The target is an antibiotic biosynthesis monooxygenase from Acidobacteriota.

Target sequence: MAKMVLGVVARILAKPGRVVVVREGLTALLAPTRREPGCVTYQLMQNAQDPSDFTFYEQWTDAAALDAHSQSAHIAAAFSQLGDHLAAPPAVRRYSYIQP

Starting binder, a nanobody numbered sequentially along its chain: QVQLVESGGGSVQPGESLRLSCQASGRDFWLYNMAWYRQAPGKQRELVARISFLGSERYGDSAWGRFTISRDNTRNTVYLQMTSLNVEDTAVYYCNGKRVSGSSPSERRNYWGRGTQVTVSS

The predicted pose of the binder on its target:
């Protein structure tokens, strides 16, 4: 029984004054991403102490699903449109789950 | 527009390692999907490894398990760490970049470096 899902944490930091446009752009990714083959979890969180700081918590069935996600039209369009509103390039980290 | 310059090629013996670097210049490097290709004499150019702008990695059959692609968006650099090299890895290695999306068709085209030679011989 395979099931080594891949974990992903992506941090997105909005520039001052750009929180609303960034939140809206990131929120719009939720539905299309959740419909992608191999998307197990795709959740958007906002830092309770810093509203400019957003985090995606993600799980994918395998590397191929994550690769297809990274090349999808909705991801490309969103980040091209959001780029000038971000304080830094997104910080994306991939994880393997540790089994006890 | 982006310009790509490869470095780190050279001559090595079978079993040795090399690390290739690709330095990008231009705006918005982090929005580029990046890849390494190679072309041996008399053969077609083939994909070695690719890394998406979000860091997702894929490898060609000949590279799997031996080569690692990585990127550093703070240095505008893509790397190819090659280990366990053999004579069949002898080729010119090319860096490739394509912007995920752009404001014009010319910004979305493929960009290529000039290549760096890797030679594996005993």
């Amino acid at each position: 029984m395979a099931k080594m899902v891949l974990g992903v944490v992506a941090r997105i930091l909005a520039k001052p004054g750009r929180v609303v446009v960034v939140r809206e752009g990131l929120t719009a990714l939720l539905a299309p991403t959740r419909r992608e083959p191999g998307c197990v979890t795709y959740q958007l969180m906002q830092n309770a102490q810093d509203p400019s700081d957003f985090t995606f918590y993600e799980q994918w069935t395998d590397a191929a699903a994550l690769d297809a996600h990274s090349q999808s039209a909705h991801i490309a369009a969103a980040f091209s449109q959001l780029g000038d509103h971000l304080a830094a390039p997104p910080a994306v980290r991939r994880y393997s789950y540790i089994q006890p | 527009q982006v310009q790509l310059v490869e470095s780190g090629g050279g001559s090595v013996q079978p079993g040795e390692s090399l690390r290739l670097s690709c330095q990008a210049s231009g705006r918005d490097f982090w929005l580029y999907n990046m890849a390494w290709y190679r072309q041996a004499p008399g053969k077609q150019r083939e994909l070695v490894a690719r890394i998406s702008f979000l860091g997702s990695e894929r490898y060609g059959d000949s590279a799997w398990g031996r080569f690692t692609i990585s990127r550093d968006n703070t240095r505008n650099t893509v790397y190819l760490q090659m280990t366990s090299l053999n004579v069949e890895d002898t080729a010119v290695y090319y860096c490739n970049g394509k912007r995920v999306s752009g404001s014009s068709p010319s910004e979305r085209r493929n960009y290529w470096g000039r290549g760096t030679q890797v030679t594996v011989s005993s």

Every structure and outcome here is a computed prediction, untested by experiment.

## Step 1: R58V

The binder's R58, in CDR2, rests against target D67. Is the R58V variant predicted to bind more strongly?

Result: No, it appears comparable, and the starting design remains the parent sequence on which edits are made. Valine still touches D67, suggesting that this contact needs no positive charge.

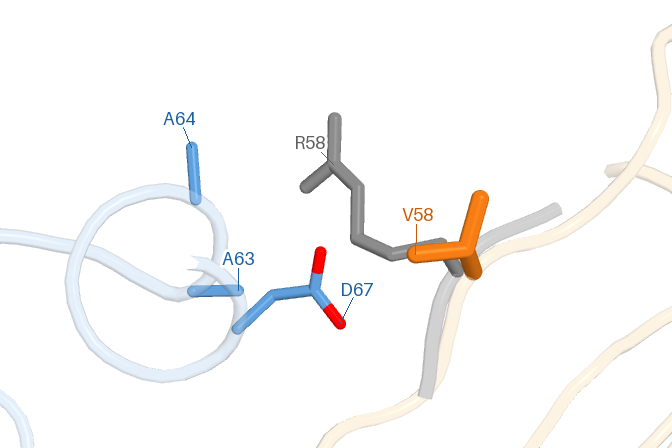
R58V near target A63, A64 and D67, with the old side chain gray, the new one orange and target residues blue. In every panel, a dashed line is a polar contact in that particular model; the text follows the consensus of the predictions, so the two can differ.

## Step 2: W30L

In CDR1, the binder's W30 lies across target F79, G83, L86, P89 and P90. How is predicted binding affected by W30L?

Result: Very negatively, so the parent sequence stays. The variant cannot be placed reliably on the target. Leucine is hydrophobic too, but probably too small to replace tryptophan's broad rings on this nonpolar patch.

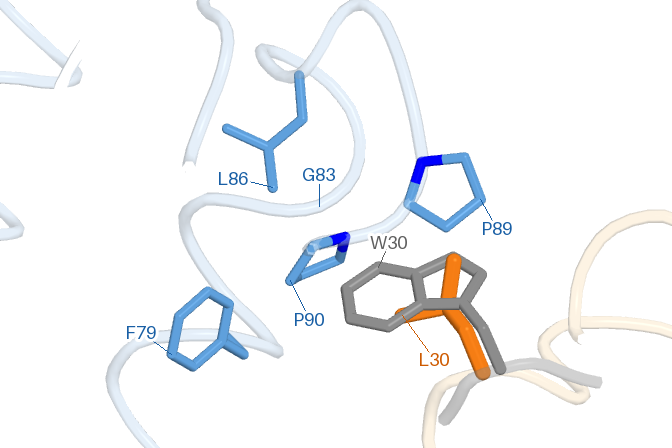
W30L with target F79, G83, L86, P89 and P90.

## Step 3: W30F, S52G and V100P

The binder's W30 covers that same patch, its S52 hydrogen-bonds to target S70, and its V100 touches target A76. What, in brief, is the predicted binding consequence of W30F, S52G and V100P together?

Result: A steep decline, and the edits are dropped. No dependable bound arrangement emerges. A smaller ring, a missing hydroxyl and a backbone constrained by proline could each contribute, but their effects cannot be separated.

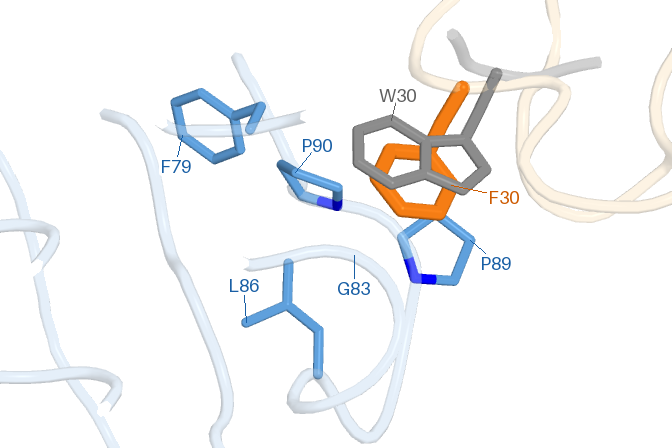
W30F with target F79, G83, L86, P89 and P90.

## Step 4: R50H

The binder's R50, in CDR2, forms a salt bridge with target D67. Is the R50H variant expected to bind more tightly?

Result: No, it looks about equal, and R50 stays. Histidine loses the bridge and only grazes target Q71, so the charge pair seems dispensable.

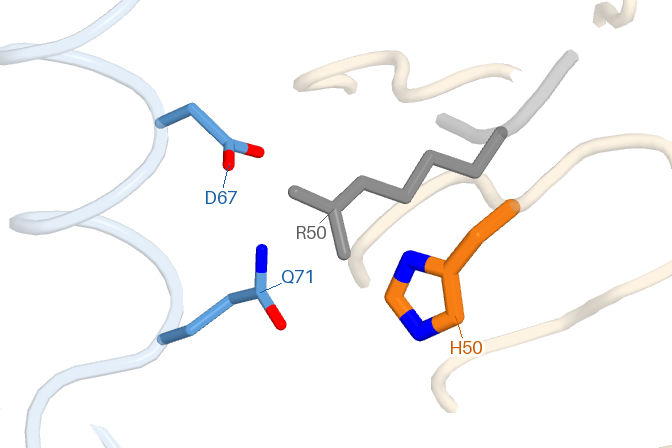
R50H with target D67 and Q71.

## Step 5: R50V

The parent sequence still pairs R50 with target D67. What does R50V do to predicted binding?

Result: It weakens it, and the edit is discarded. Valine makes no consistent contact, while binder G55 loses its backbone hydrogen bond to target R94 and binder R58 leaves D67. Since histidine is tolerated without the salt bridge, the likelier problem is that a small, branched, nonpolar residue supports CDR2 poorly here.

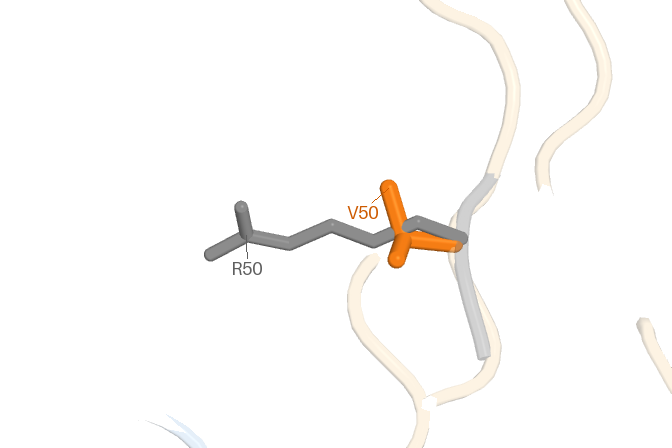
R50V, with the old binder laid onto the new pose and no target residue close enough to draw.

## Step 6: W30R

The binder's W30 spans the target surface from helical F79 and G83 to loop residues L86, P89 and P90. What is the expected effect of W30R on binding?

Result: A large decline, so tryptophan is retained. The modelled complex becomes uncertain. Arginine is long, but its flexible chain and charged tip probably make a poor substitute for a wide aromatic face.

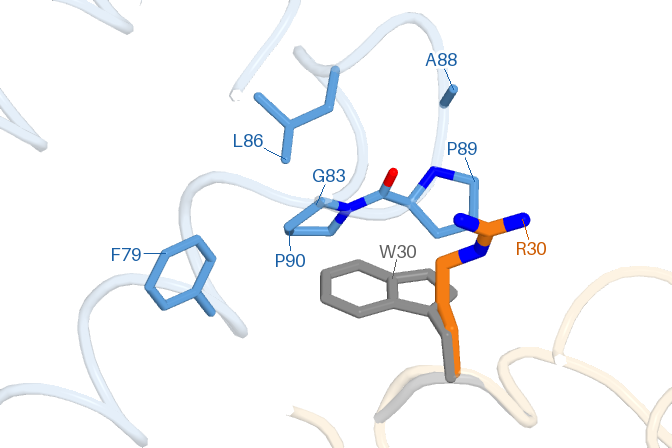
W30R laid onto the earlier design's pose, with target F79, G83, L86, A88, P89 and P90.

## Step 7: K98V

The binder's K98, in CDR3, has no lasting contact with the target. Is the K98V variant predicted to bind more strongly?

Result: Yes, it appears to, and K98V enters the parent sequence. Valine has no regular target partner either, so contacts do not explain the gain. One possibility is that valine, which favors extended backbones, steadies the base of CDR3.

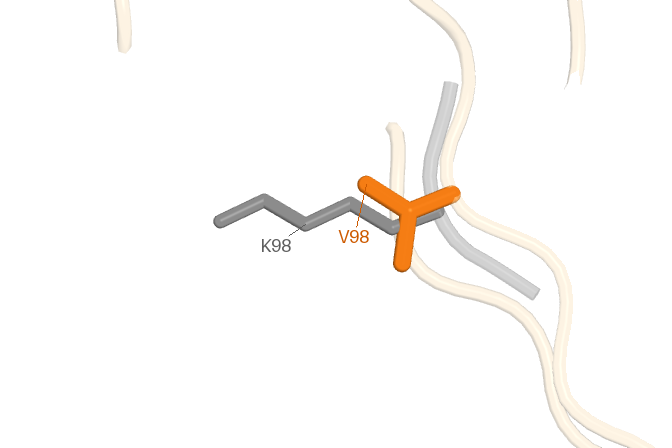
K98V, with no target residue near enough to be shown.

## Step 8: L31T, G55S and S56Y

Binder L31 touches target F79, binder G55 makes a backbone hydrogen bond to target R94, and binder S56 hydrogen-bonds to the side chain and backbone of target D67. How do L31T, G55S and S56Y together affect predicted binding?

Result: Very negatively, and none is kept. The binder's placement is too uncertain for new contacts to be read. Added polarity at 31, lost backbone freedom at 55 and crowding at 56 are all plausible causes.

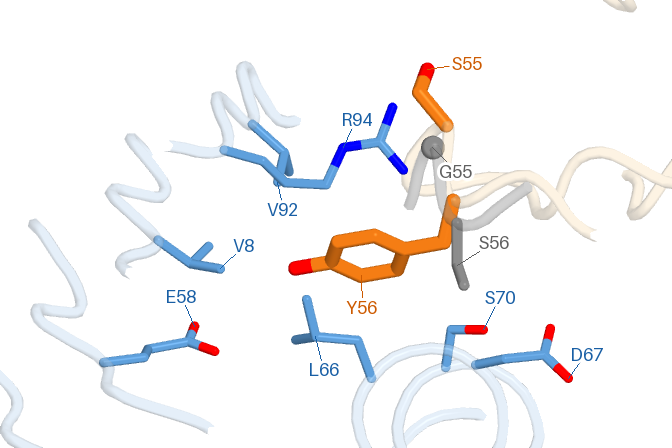
S56Y and G55S with target residues including L66, D67, S70, V92 and R94.

## Step 9: S56I

The binder's S56 sits against target D67, hydrogen-bonded to both its backbone and its side chain. What is the predicted binding consequence of S56I?

Result: Improvement, and S56I joins K98V in the parent sequence. Isoleucine gives up the hydrogen bonds but nestles among target L66, D67, S70 and R94. Elsewhere, binder L54 reaches target V92, and binder D28 comes near the similarly charged target D84. Filling this space with nonpolar bulk probably outweighs hydrogen bonds that water could also supply.

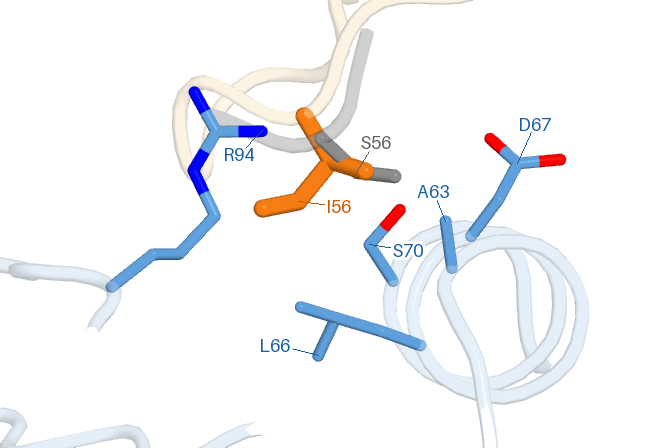
S56I with target A63, L66, D67, S70 and R94.

## Step 10: G102A

In CDR3, the binder's G102 makes a backbone hydrogen bond to target S80. Is stronger binding predicted for G102A?

Result: No, it appears comparable, and the parent sequence is unchanged. Alanine touches target A77 in place of the bond to S80, which looks like an even trade.

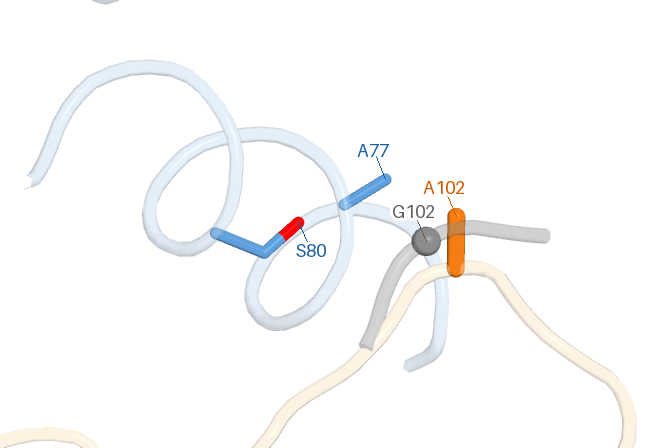
G102A with target A77 and S80.

## Step 11: V100A

The binder's V100, also in CDR3, leans on A76 in a target helix. How does predicted binding respond to V100A?

Result: Negatively, so valine stays. Alanine only brushes target A76 and S80. Binder L31 gains contact with S80, binder W30 loses target L86, and binder D28 moves away from target D84. A single methyl group is probably too short to meet the helix snugly.

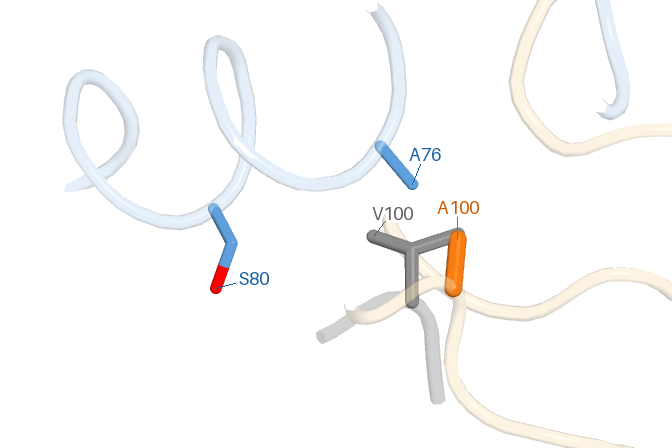
V100A with target A76 and S80.

## Step 12: Y59E, G102A and S103L

Binder Y59 in CDR2 and S103 in CDR3 lack consistent target contacts, while G102 has its backbone bond to target S80. What verdict describes the predicted binding effect of combining Y59E, G102A and S103L?

Result: Improvement, and all three enter the parent sequence. A102 meets target A77, but neither E59 nor L103 settles against the target. Binder N33 gains a hydrogen bond to target Q71, and binder S52 and V100 close in on target S70 and F79, respectively. Binder W30 loses target F79 and L86, and binder D28 parts from target D84.

Because G102A alone is neutral, the gain probably needs at least one of the other edits, perhaps acting through a shift in how the loops sit.

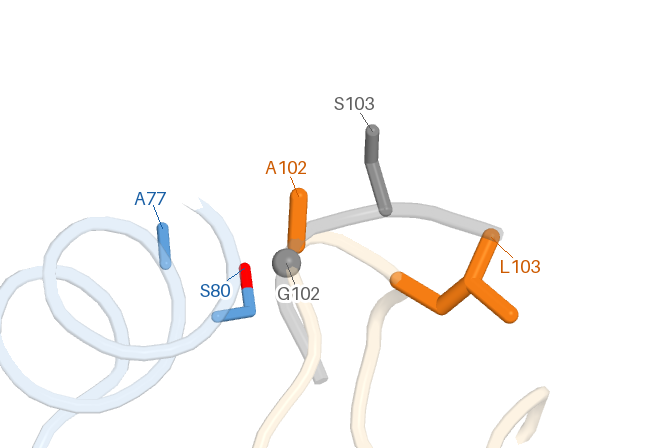
G102A and S103L with target A77 and S80.

## Step 13: R58H

In the new parent sequence, R58 still lies against target D67. Is the R58H variant computed to bind more strongly?

Result: No, it seems much the same and is not adopted. Histidine keeps the D67 contact, again suggesting a tolerant position. The newly gained contacts of binder N33, S52 and V100 disappear and binder D28 returns toward target D84, at no evident cost.

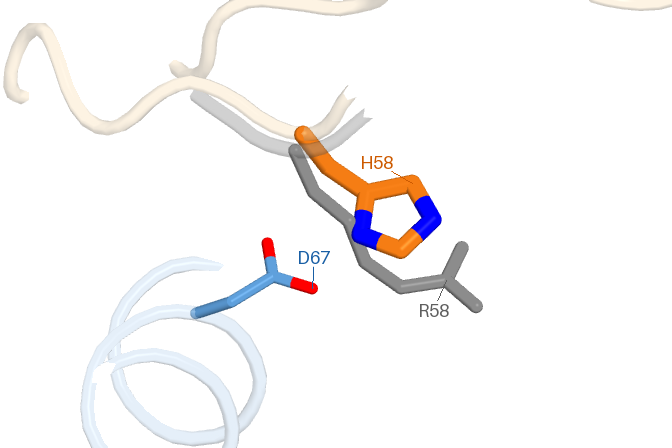
R58H with target D67.

## Step 14: W30F, L31F and G55H

Binder W30 now contacts target G83, P89 and P90, while binder L31 and G55 just skim target F79 and R94, respectively. How is modelled binding affected by W30F, L31F and G55H?

Result: Very negatively, and the set is rejected. F30 retains only P89, F31 lies against F79 and G83, and H55 finds no stable partner. Reduced coverage at 30 fits the earlier losses on replacing tryptophan, although the other edits may share the blame.

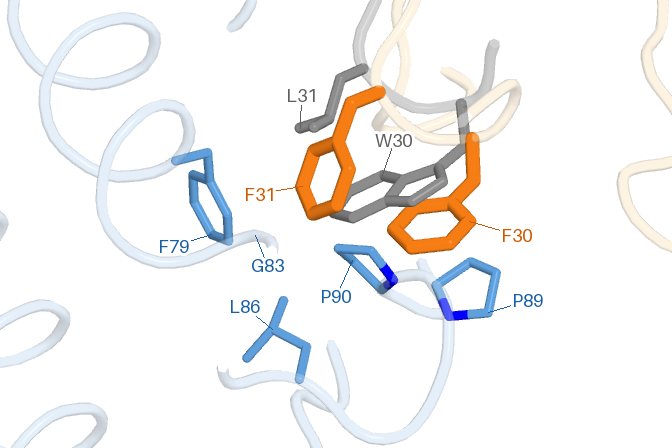
W30F and L31F with target F79, G83, L86, P89 and P90.

## Step 15: E57D

The binder's E57, in CDR2, forms a salt bridge with target R94. Put briefly, what change in binding is predicted for E57D?

Result: Essentially none, and E57 stays. Aspartate is one carbon shorter but preserves the bridge, so the exact reach of the acid seems unimportant.

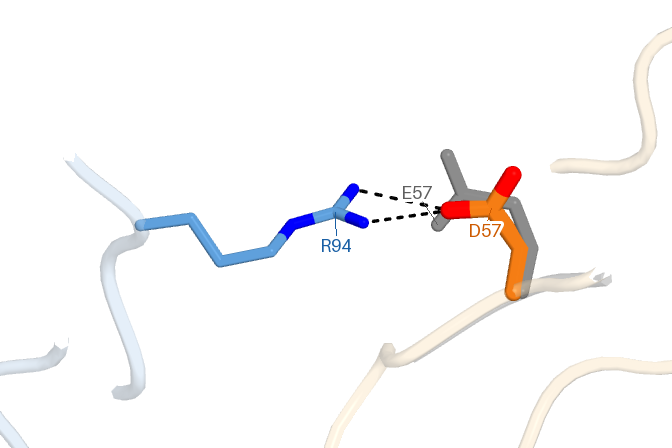
E57D with target R94.

## Step 16: I56T

The binder's I56 fits among target L66, D67, S70 and R94. Is the I56T variant predicted to hold the target more tightly?

Result: No, it appears to bind more weakly, and isoleucine is kept. Threonine touches L66 and D67 and hydrogen-bonds to D67 and S70, but no longer reaches R94. Binder N33 and R50 lose target Q71, binder S52 sits less closely on S70, and binder D28 nears target D84, though binder W30 regains target F79 and L86. As with serine, hydrogen bonds here seem worth less than isoleucine's nonpolar fit.

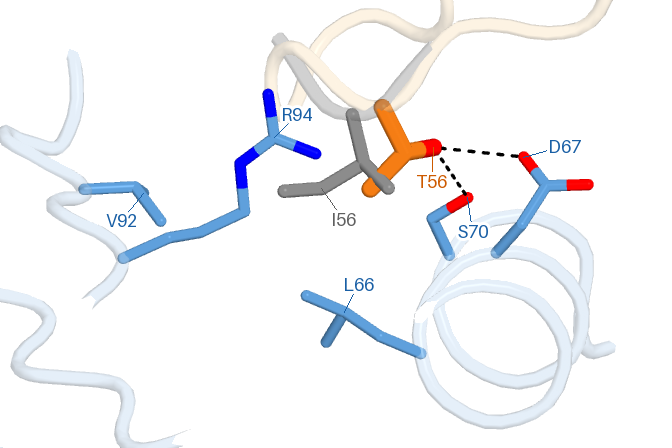
I56T with target L66, D67, S70, V92 and R94.

## Step 17: F53W

The binder's F53, in CDR2, presses against target I75 and F79. What happens to predicted binding with F53W?

Result: It falls sharply, so F53 remains. Tryptophan keeps both partners and adds a hydrogen bond to the backbone of target S70. However, binder R50, S52 and L54 lose their close fit with target Q71, S70 and P90, respectively. The larger ring system probably pushes its neighbors out of position.

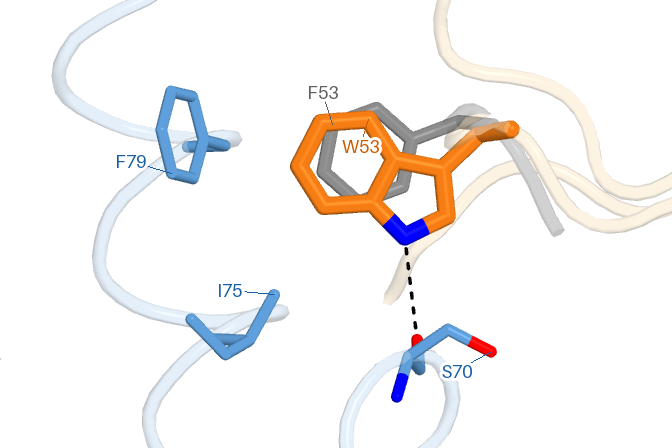
F53W with target S70, I75 and F79.

## Step 18: R58K

The binder's R58 continues to touch target D67. In short, what is the expected binding consequence of R58K?

Result: None to speak of, and the parent sequence stands. Lysine also meets D67. The surrounding contacts shift as they do with R58H, and binder W30 also recovers target F79 and L86. With valine, histidine and lysine all comparable to arginine, this position appears undemanding.

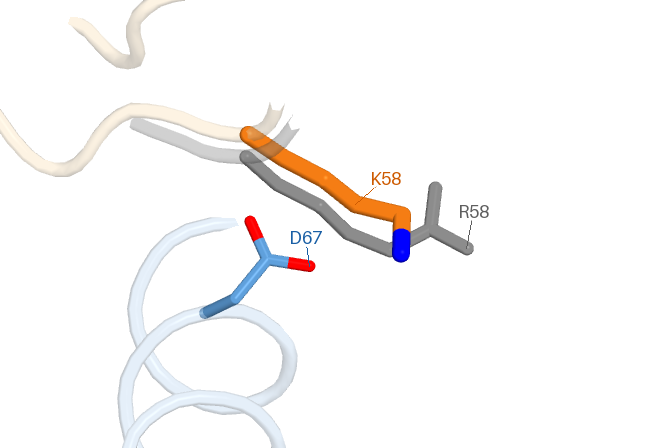
R58K with target D67.

## Step 19: N33Y, S52N and A102Q

Binder N33 hydrogen-bonds to target Q71, binder S52 touches and hydrogen-bonds to target S70, and binder A102 rests on target A77. How is predicted binding affected by N33Y, S52N and A102Q?

Result: Very negatively, and the edits are set aside. No trustworthy placement on the target is found. Each edit enlarges a residue already in contact, so crowding is a reasonable guess, though no single culprit can be named.

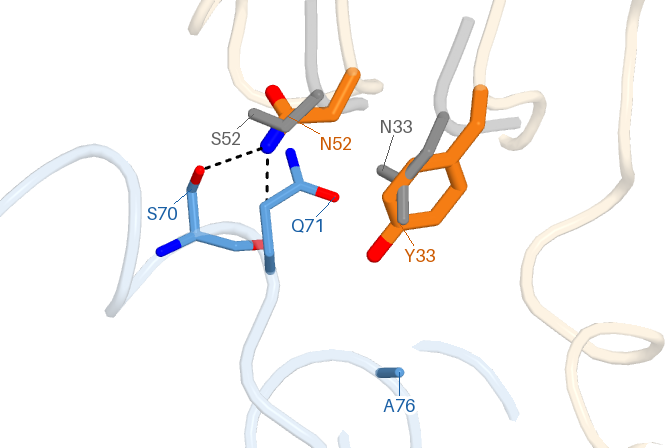
S52N and N33Y with target S70, Q71 and A76.

## The best design and what the target favors

The best design is the parent sequence from step 12, carrying S56I, Y59E, K98V, G102A and S103L. It is predicted to bind far better than the starting design, with a confidently modelled interface.

Final sequence: QVQLVESGGGSVQPGESLRLSCQASGRDFWLYNMAWYRQAPGKQRELVARISFLGIEREGDSAWGRFTISRDNTRNTVYLQMTSLNVEDTAVYYCNGVRVSALSPSERRNYWGRGTQVTVSS

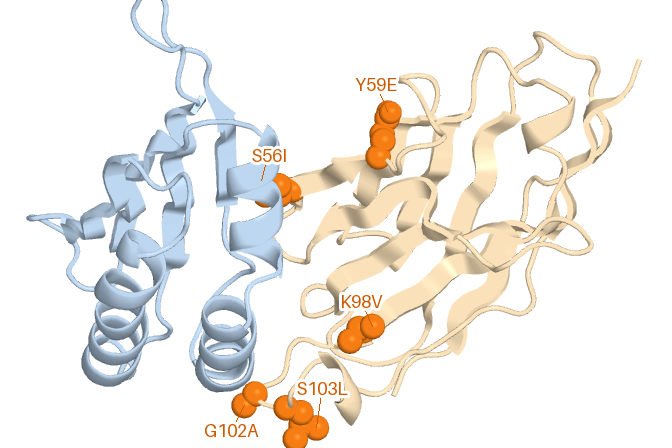
The whole final complex, with the target pale blue, the binder pale orange and side chains that differ from the start as orange spheres.

The predictions favor a binder whose hydrophobic side chains are sized to their sites. In CDR1, that means tryptophan at 30 against target G83, P89 and P90. In CDR2, it means phenylalanine at 53 on target I75 and F79, and isoleucine at 56 among target L66, D67, S70 and R94, with the unedited binder L54 alongside. In CDR3, valine at 100 suits target A76, F79 and S80.

Polar contacts complete the interface: binder N33, R50, S52 and E57 pair with target Q71, D67, S70 and R94, respectively. Histidine is tolerated at binder position 50, aspartate at 57 and varied side chains at 58. The predictions also favor K98V and the combination of Y59E, G102A and S103L, although only A102 among these touches the target consistently.

In the binder, they argue against replacing W30, enlarging F53, shrinking V100, putting valine at 50 or trading I56 for a small polar residue. Changes at 31, 33, 52 and 55 also call for caution, though they fare badly only in combinations and are untested alone.